The target is a thioredoxin-like fold domain-containing protein from Caldivirga, possibly a single domain of it: MEVIVITASWDVHLGFIKYHCRRLLRKGIPCEVTMINNNDAKELLIKYGVKNGIIRIPTVLVLSKNGVNVIDVYQLRSL

The starting binder is an antibody Fv with a heavy chain (HC) and a light chain (LC): VH: EVKLLESGPGLVAPSESLSITCTISGFSLTGNHVSWIRQPPGKGLEWLGVIFDDGNKKFNSLFKSRLSITRDNSKSQVFLEMDSLQTDDTAMYYCAKNSDEASMAYWGQGTSVTVSS VL: EIVMTQSPKFMSTSIGDRVNITCKATQNIYPMLTWYQQKPGQSPQALIFLAEERLTGVPARFTGSGSGTDFTLTINNVKSEDLADYFCLQTRSYPLTFGSGTKLEIK

Predicted starting complex, target first:
């Protein structure tokens, strides 16, 4: 299982994201925080971060054997 | 060591403008954002606004029309400007920075501003 | 704008007591709430982040709890050094908004 979080410096959730991403890293779960101005992040946003025609910031991706799941940002706490 | 230090005029006449400088050390403005907060004497805290690491800003709507936040990355300084001061703008003014854990975890000592004729 | 209603405004307590301070938000902000302590003549210092997580160096007698719109800071076994003003801050959405504050005095 690997986690990728696509966010921005202005995101009010940034502290929450960094805290839980660091917690996951301590558990041996890879977790990357990347910004919307990164080219690879833009590609992931286009593919996974659009819901009802709206780009969601933050977008939280969980990559596993079963594919890519998009989860709500507050679900980072439950991983 | 993360440090923030506010410097302001102390005394301002009504209807005049306020300018406060936040000088930072131990971190870079290009990777962090800085918030401004004030505290009227004997009262609670009021969040004024923030300048983000990319230079974009958000303001408290109550102050937006008379408030300006700017920065100079090369001098490690953030500036707060407020126009048309009145006596109820008398307060301690702070700048603050997030830590990796908490919002506004590092605060300056504050600078006192009195608005009086 | 999210309004934070903090109570009590003032509390007088004895050393060793248990104190509860509450903040209520006008909408769901969980867990985006920070508690601050401001000792006389000092700048605020963060105690609890994300509603219930203690910052490093904060004594275990300080605990945060809450869900949805209702949040509590508990101080167990109050000590003389706990004389301070206490504030909550919501960080769910801009503008960031503070609770009105609680002045804690020690008898």
């Amino acid at each position: 299982m690997e986690v990728i979080v696509i966010t921005a410096s202005w995101d009010v959730h940034l502290g929450f994201i960094k805290y839980h991403c660091r917690r996951l890293l301590r558990k041996g779960i890879p977790c990357e925080v990347t910004m919307i101005n990164n080219n690879d992040a833009k590609e992931l946003l286009i593919k996974y971060g659009v819901k009802n025609g709206i780009i969601r910031i933050p977008t939280v991706l969980v990559l596993s054997k079963n594919g890519v799941n998009v989860i709500d940002v507050y679900q980072l706490r439950s991983l | 060591e993360v440090k923030l230090l506010e410097s302001g005029p102390g005394l301002v006449a009504p209807s005049e403008s306020l300018s406060i400088t936040c000088t930072i050390s131990g971190f870079s403005l290009t990777g962090n954002h800085v918030s401004w907060i004030r505290q009227p004497p004997g009262k609670g805290l009021e969040w004024l606004g923030v300048i983000f690491d990319d230079g974009n800003k958000k303001f408290n709507s109550l102050f937006k029309s008379r408030l300006s936040i700017t920065r100079d990355n090369s001098k490690s300084q953030v500036f707060l400007e407020m126009d048309s001061l009145q006596t109820d703008d008398t307060a301690m003014y702070y700048c603050a920075k997030n830590s990796d854990e908490a919002s506004m975890a590092y605060w300056g000592q504050g600078t006192s501003v009195t608005v009086s004729s | 704008e999210i309004v934070m209603t903090q109570s009590p405004k003032f509390m007088s307590t004895s050393i060793g007591d248990r104190v509860n301070i509450t903040c209520k938000a006008t909408q769901n902000i969980y867990p985006m709430l920070t508690w601050y302590q401001q000792k006389p003549g000092q700048s605020p210092q963060a105690l609890i982040f994300l509603a219930e997580e203690r910052l490093t160096g904060v004594p275990a007698r300080f605990t945060g709890s809450g869900s949805g719109t209702d949040f509590t800071l508990t101080i167990n076994n109050v000590k003389s050094e706990d004389l301070a003003d206490y504030f909550c801050l919501q960080t769910r959405s801009y503008p960031l908004t503070f609770g009105s504050g609680t002045k804690l005095e020690i008898k």

Numbering is sequential along each chain, and residues without an HC or LC label belong to the target. The site comprises loop residues S9, W10 and V12 and helical residues H13, L14, G15, F16, K18, Y19, R22, Y74 and R77. At the outset, HC CDR-H2 meets S9 and W10, while the LC lies against V12, H13, F16, Y19, Y74 and R77. Every structure and outcome here is a computed prediction that no experiment has checked. Each variant is made from, and compared with, the best design so far, called the incumbent.

LC P31 in CDR-L1 rests against F16 and Y74, and LC L50 in CDR-L2 against F16 and Y19. How is predicted binding affected by P to K at position 31 together with L to Y at position 50? Negatively, and by a lot. No reliable pose emerges. Both replacements are larger and may crowd F16, though neither can be blamed individually.

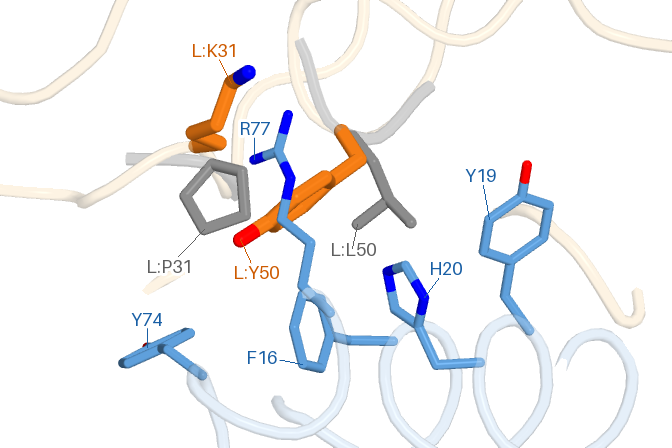
LC P to K at position 31 and L to Y at position 50, overlaid on the earlier pose near F16, Y19 and Y74, with old side chains gray, new ones orange and target residues blue. Only one of the repeated predictions is pictured each time, with dashes for its possible hydrogen bonds; a bond that most other predictions lack is treated as absent in the text.

HC F52 in CDR-H2 lies against W10, and LC E52 in CDR-L2 forms a salt bridge with R77. Is HC F to I at position 52, with LC E to R at position 52, a gain-of-affinity pairing? No, predicted affinity falls sharply, and the placement becomes uncertain. Losing an aromatic partner for W10 or setting a positive charge beside R77 could each be responsible.

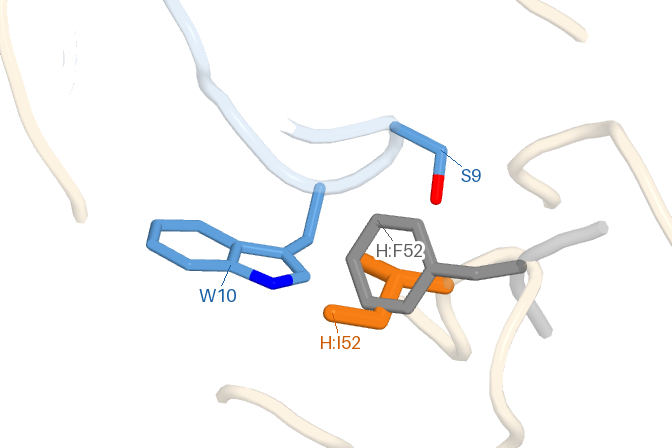
HC F to I at position 52, with S9 and W10.

Would LC P to R at position 31 alone, replacing the proline against F16 and Y74, bind less well than the incumbent? Yes, much less well in the model, which finds no dependable pose. A long, charged side chain probably suits this aromatic patch poorly, and the loop loses proline's rigidity.

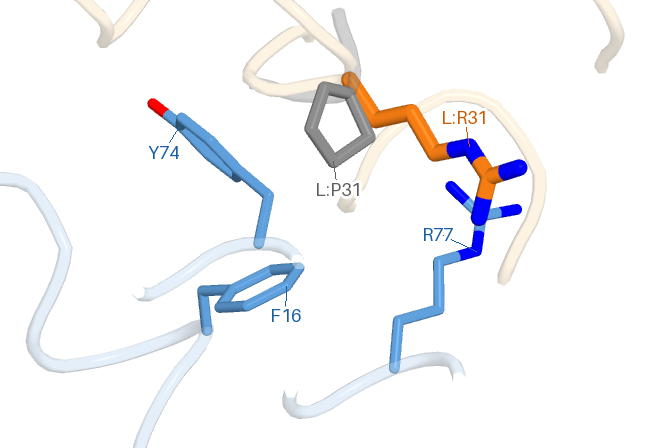
LC P to R at position 31, overlaid on the earlier pose near F16, Y74 and R77.

Is there any binding benefit from LC P to Y at position 31, at that same contact with F16 and Y74? None. It is a large predicted liability, with no settled pose. Since an uncharged ring also fares badly, proline's compact size or its hold on the backbone is probably what matters.

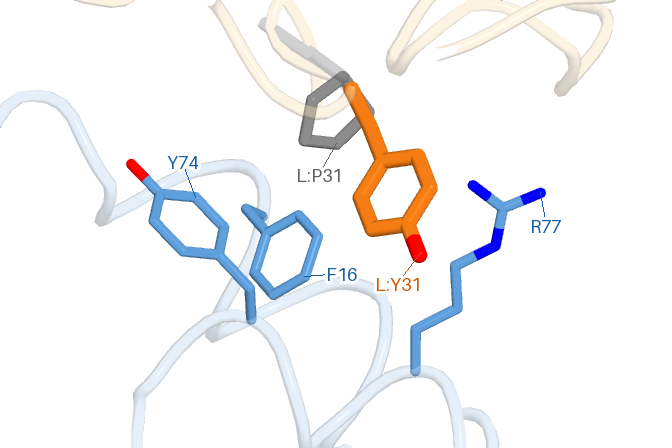
LC P to Y at position 31, with F16, Y74 and R77.

HC F52 packs against W10. Say whether F to L at position 52, on its own, raises binding. It doesn't; it lowers predicted binding steeply and leaves the docking unresolved. Leucine is still hydrophobic, so W10 seems to need the broad, flat face of a ring.

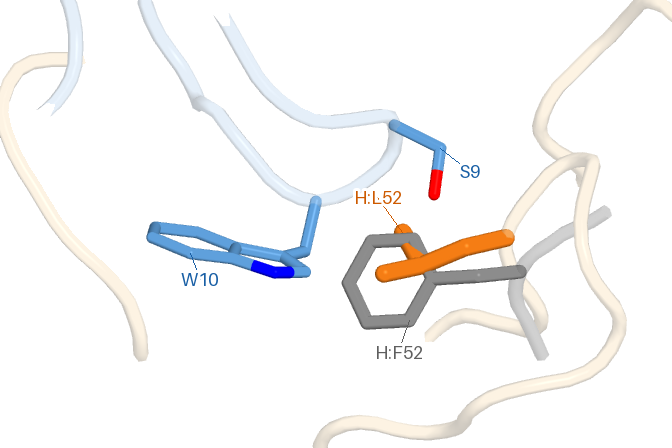
HC F to L at position 52, with S9 and W10.

LC Y30 in CDR-L1 only grazes Y74, while LC L50 sits against F16 and Y19. How is binding affected by Y to L at position 30 plus L to D at position 50? Very negatively, the model predicts, and no trustworthy pose remains. Burying a carboxylate against aromatic rings is a plausible cost, but the substitution at position 30 may contribute.

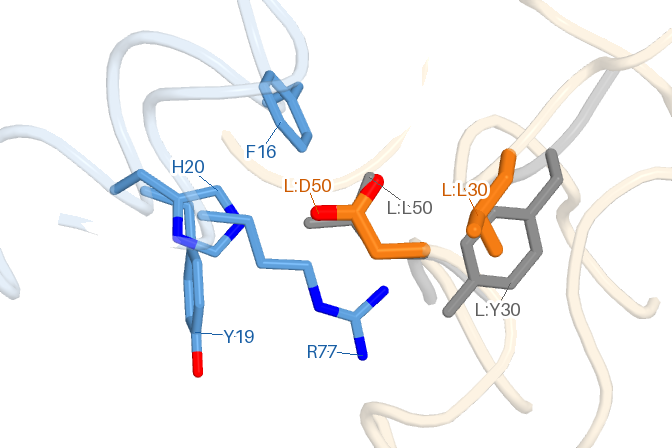
LC Y to L at position 30 and L to D at position 50, with F16, Y19 and R77.

HC D100 in CDR-H3 brushes G15, K18 and R22. Is D to K at position 100 a gain-of-affinity substitution? No, it greatly reduces predicted affinity, and the Fv has no clear placement. The likely cause is repulsion between the new lysine and the positive K18 and R22.

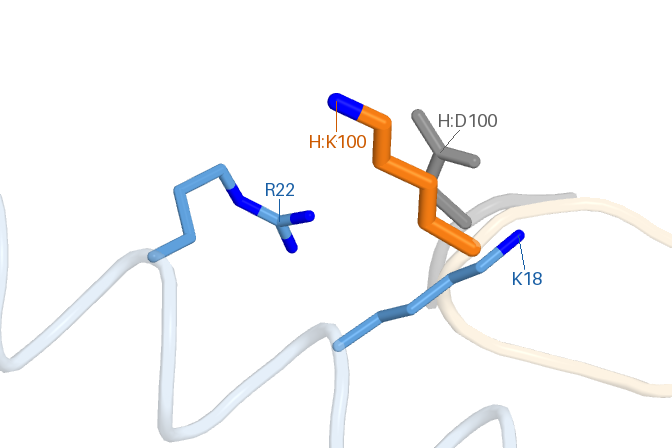
HC D to K at position 100, overlaid on the earlier pose near K18 and R22.

HC H33 in CDR-H1 scarcely reaches S9, and HC D53 in CDR-H2 hydrogen-bonds to it. Would a variant with H to N at position 33 and D to S at position 53 bind less well than the incumbent? No, it is predicted to bind better, and it becomes the incumbent. HC N33 hydrogen-bonds to the S9 backbone, HC S53 only skims S9, and HC F52 now packs against S9 too. Smaller polar side chains may let this loop sit more snugly, though the credit cannot be divided between them.

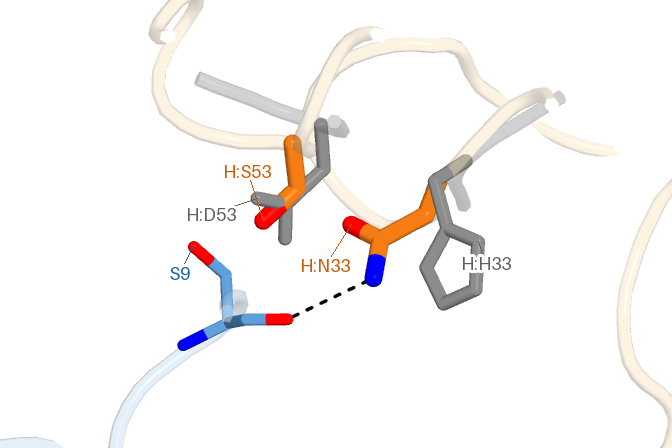
HC H to N at position 33 and D to S at position 53, with S9.

HC F52 now covers S9 and W10, and LC F49, a framework residue, leans on Y19. Is there any binding benefit from HC F to L at position 52 with LC F to I at position 49? None. The pair is a severe predicted liability and yields no reliable pose. The leucine was already costly alone, so this says little about the isoleucine.

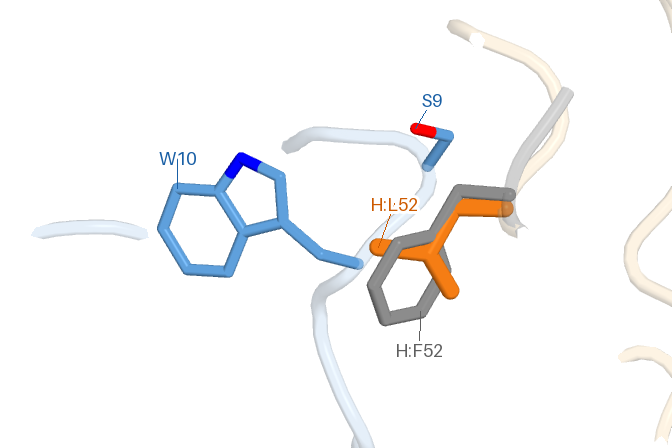
HC F to L at position 52, overlaid on the earlier pose near S9 and W10.

In the incumbent, LC Y30 packs against R77 and hydrogen-bonds to it, while LC T91 in CDR-L3 hardly meets V12. Say whether Y to V at position 30 with T to F at position 91 raises binding. It doesn't; predicted binding drops a long way, and the pose is uncertain. Valine lacks tyrosine's ring and hydroxyl, and phenylalanine may be too bulky for its spot. Either could explain the loss.

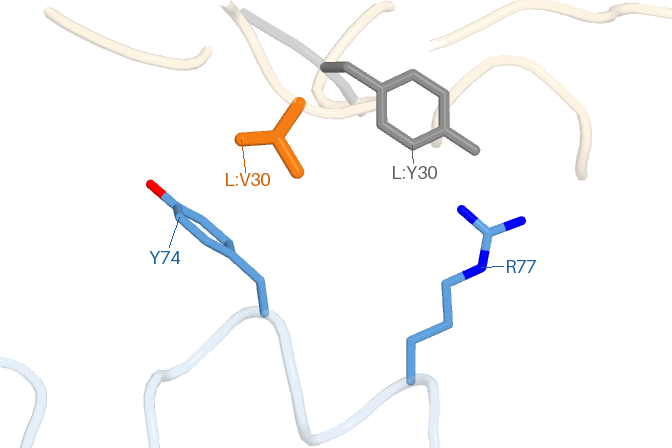
LC Y to V at position 30, with Y74 and R77.

LC L55 in CDR-L2 has no consistent contact with the target. How is predicted binding affected by L to F at position 55? Negatively. The phenylalanine makes no steady contact either, although HC D100 now packs against K18. The contacts do not explain the decline.

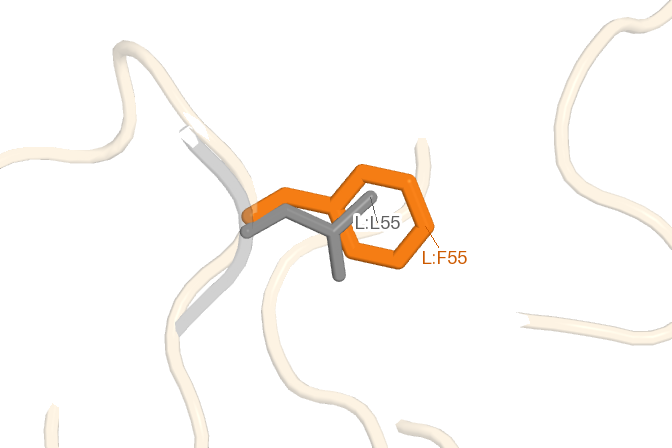
LC L to F at position 55, with no target residue close enough to show.

HC S53 touches S9 only lightly. Is S to R at position 53 a gain-of-affinity substitution? No, it reduces predicted affinity. The arginine does pack against S9, but that may not repay the cost of confining a long, charged side chain.

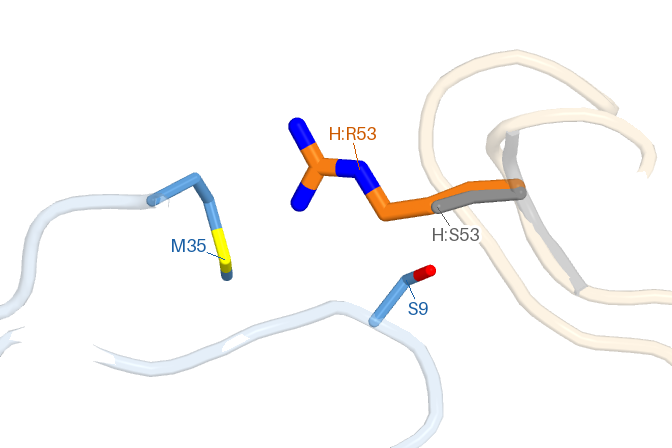
HC S to R at position 53, with S9 and M35.

LC F49 rests on Y19. Would the variant with F to R at position 49 bind less well than the incumbent? Yes, far less well by prediction, with no convincing pose. It probably gives up ring packing on Y19 while bringing positive charge near R22.

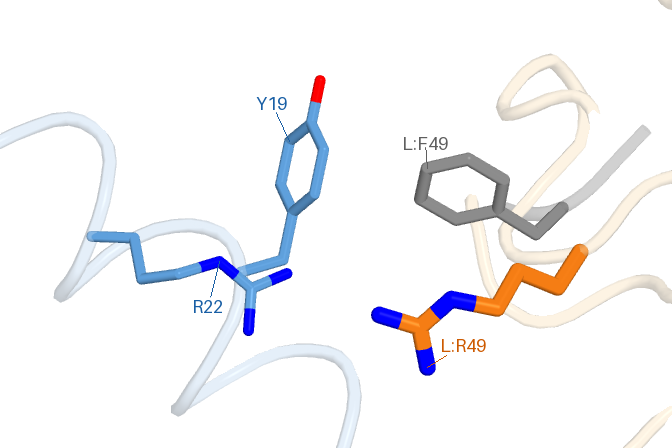
LC F to R at position 49, with Y19 and R22.

HC F52 lies against S9 and W10, and LC R92 in CDR-L3 both packs against Y74 and hydrogen-bonds to it. Is there any binding benefit from HC F to M at position 52 with LC R to K at position 92? None. The model sees a major liability and cannot place the Fv with confidence. Methionine has no ring, and lysine keeps the charge but lacks arginine's flat guanidinium group. Their effects cannot be separated.

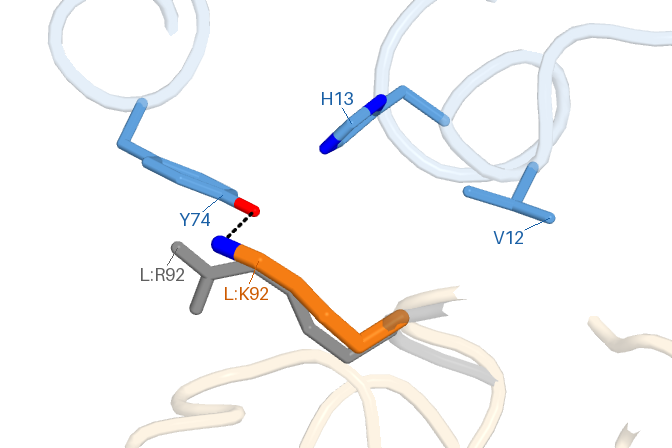
LC R to K at position 92, with V12, H13 and Y74.

HC D54 in CDR-H2 hydrogen-bonds to S9 in the incumbent. Say whether D to E at position 54 raises binding. It does, according to the model, and this variant takes over as incumbent. The glutamate keeps that bond, and HC S53 now hydrogen-bonds to S9 as well. The extra reach may let both side chains align with the target loop.

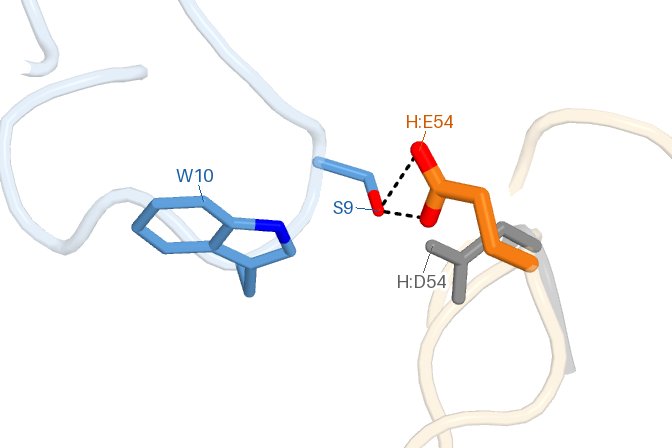
HC D to E at position 54, with S9 and W10.

HC A102 in CDR-H3 makes no lasting contact with the target. How is predicted binding affected by A to V at position 102? Positively, and by a wide margin, so the valine is carried forward. It makes no steady contact itself, but HC D100 gains packing and a salt bridge with K18 while losing a backbone hydrogen bond to R22, and HC E101 packs against Y19. The branched side chain may brace CDR-H3 in a shape that fits the helix.

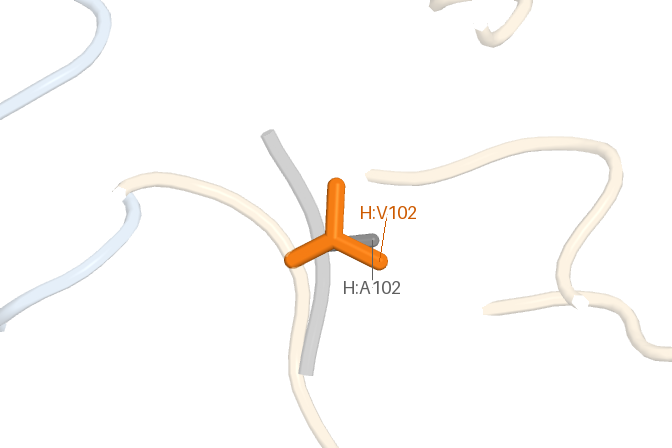
HC A to V at position 102, with no target residue close enough to show.

HC D100 now packs against K18 and forms a salt bridge with it. Is D to T at position 100 a gain-of-affinity substitution? No, predicted affinity is about the same, and the aspartate stays. Threonine keeps the packing without the salt bridge, and LC M32 gains contact with H13. Given the earlier lysine result, this position seems to tolerate a small neutral residue much better than a long positive one.

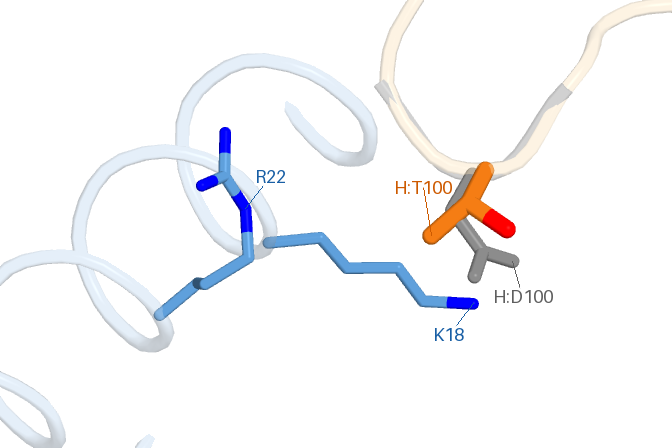
HC D to T at position 100, with K18 and R22.

HC F52 packs against W10, while LC Y94 in CDR-L3 hydrogen-bonds to the W10 backbone and rests on V12. Would HC F to Q at position 52 with LC Y to F at position 94 bind less well than the incumbent? Yes, it is expected to bind much less well. HC Q52 packs against W10 and hydrogen-bonds to its backbone. LC F94 keeps V12 but has no hydroxyl for the backbone bond, and HC N33 loses its bond to S9. The grip on the target loop probably loosens, though neither substitution is tested alone.

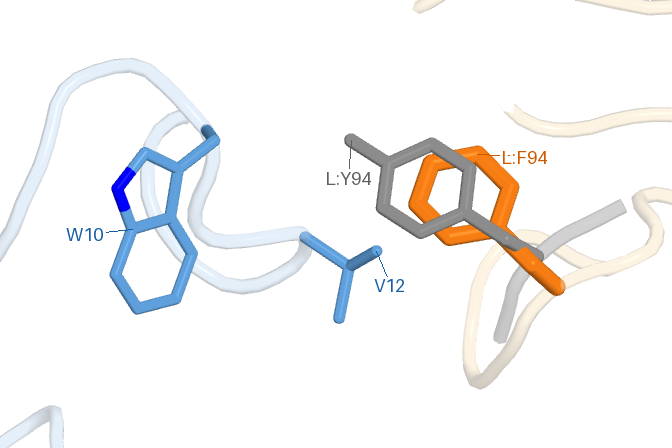
LC Y to F at position 94, with W10 and V12.

The best design overall keeps the original LC and carries HC H to N at position 33, D to S at position 53, D to E at position 54 and A to V at position 102. It is predicted to bind far better than the start, with a confidently modelled interface: VH: EVKLLESGPGLVAPSESLSITCTISGFSLTGNNVSWIRQPPGKGLEWLGVIFSEGNKKFNSLFKSRLSITRDNSKSQVFLEMDSLQTDDTAMYYCAKNSDEVSMAYWGQGTSVTVSS VL: EIVMTQSPKFMSTSIGDRVNITCKATQNIYPMLTWYQQKPGQSPQALIFLAEERLTGVPARFTGSGSGTDFTLTINNVKSEDLADYFCLQTRSYPLTFGSGTKLEIK

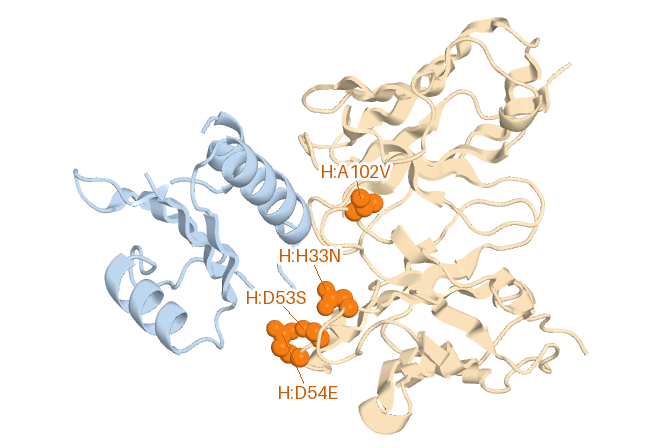
The final complex, with the target pale blue, the binder pale orange and side chains that differ from the start as orange spheres.

Against this target, the predictions favor keeping the aromatic surfaces covered with closely fitting side chains: HC F52 on W10, LC P31 against F16 and Y74, and LC F49 on Y19. LC M32, L50 and E53 complete that face, with LC Y30 on R77, LC R92 on Y74 and LC Y94 at W10 and V12, although none of these is tested alone.

Around S9, the predictions favor hydrogen-bonding side chains: HC N33, a small HC S53 and the longer acid HC E54. At K18 and R22 they favor the acidic CDR-H3 pair HC D100 and E101, with threonine an acceptable alternative at position 100, and HC V102 apparently supporting the loop. They argue against removing the ring at HC position 52, enlarging LC position 31, placing arginine at HC position 53 or phenylalanine at LC position 55, and bringing positive charge toward K18 and R22.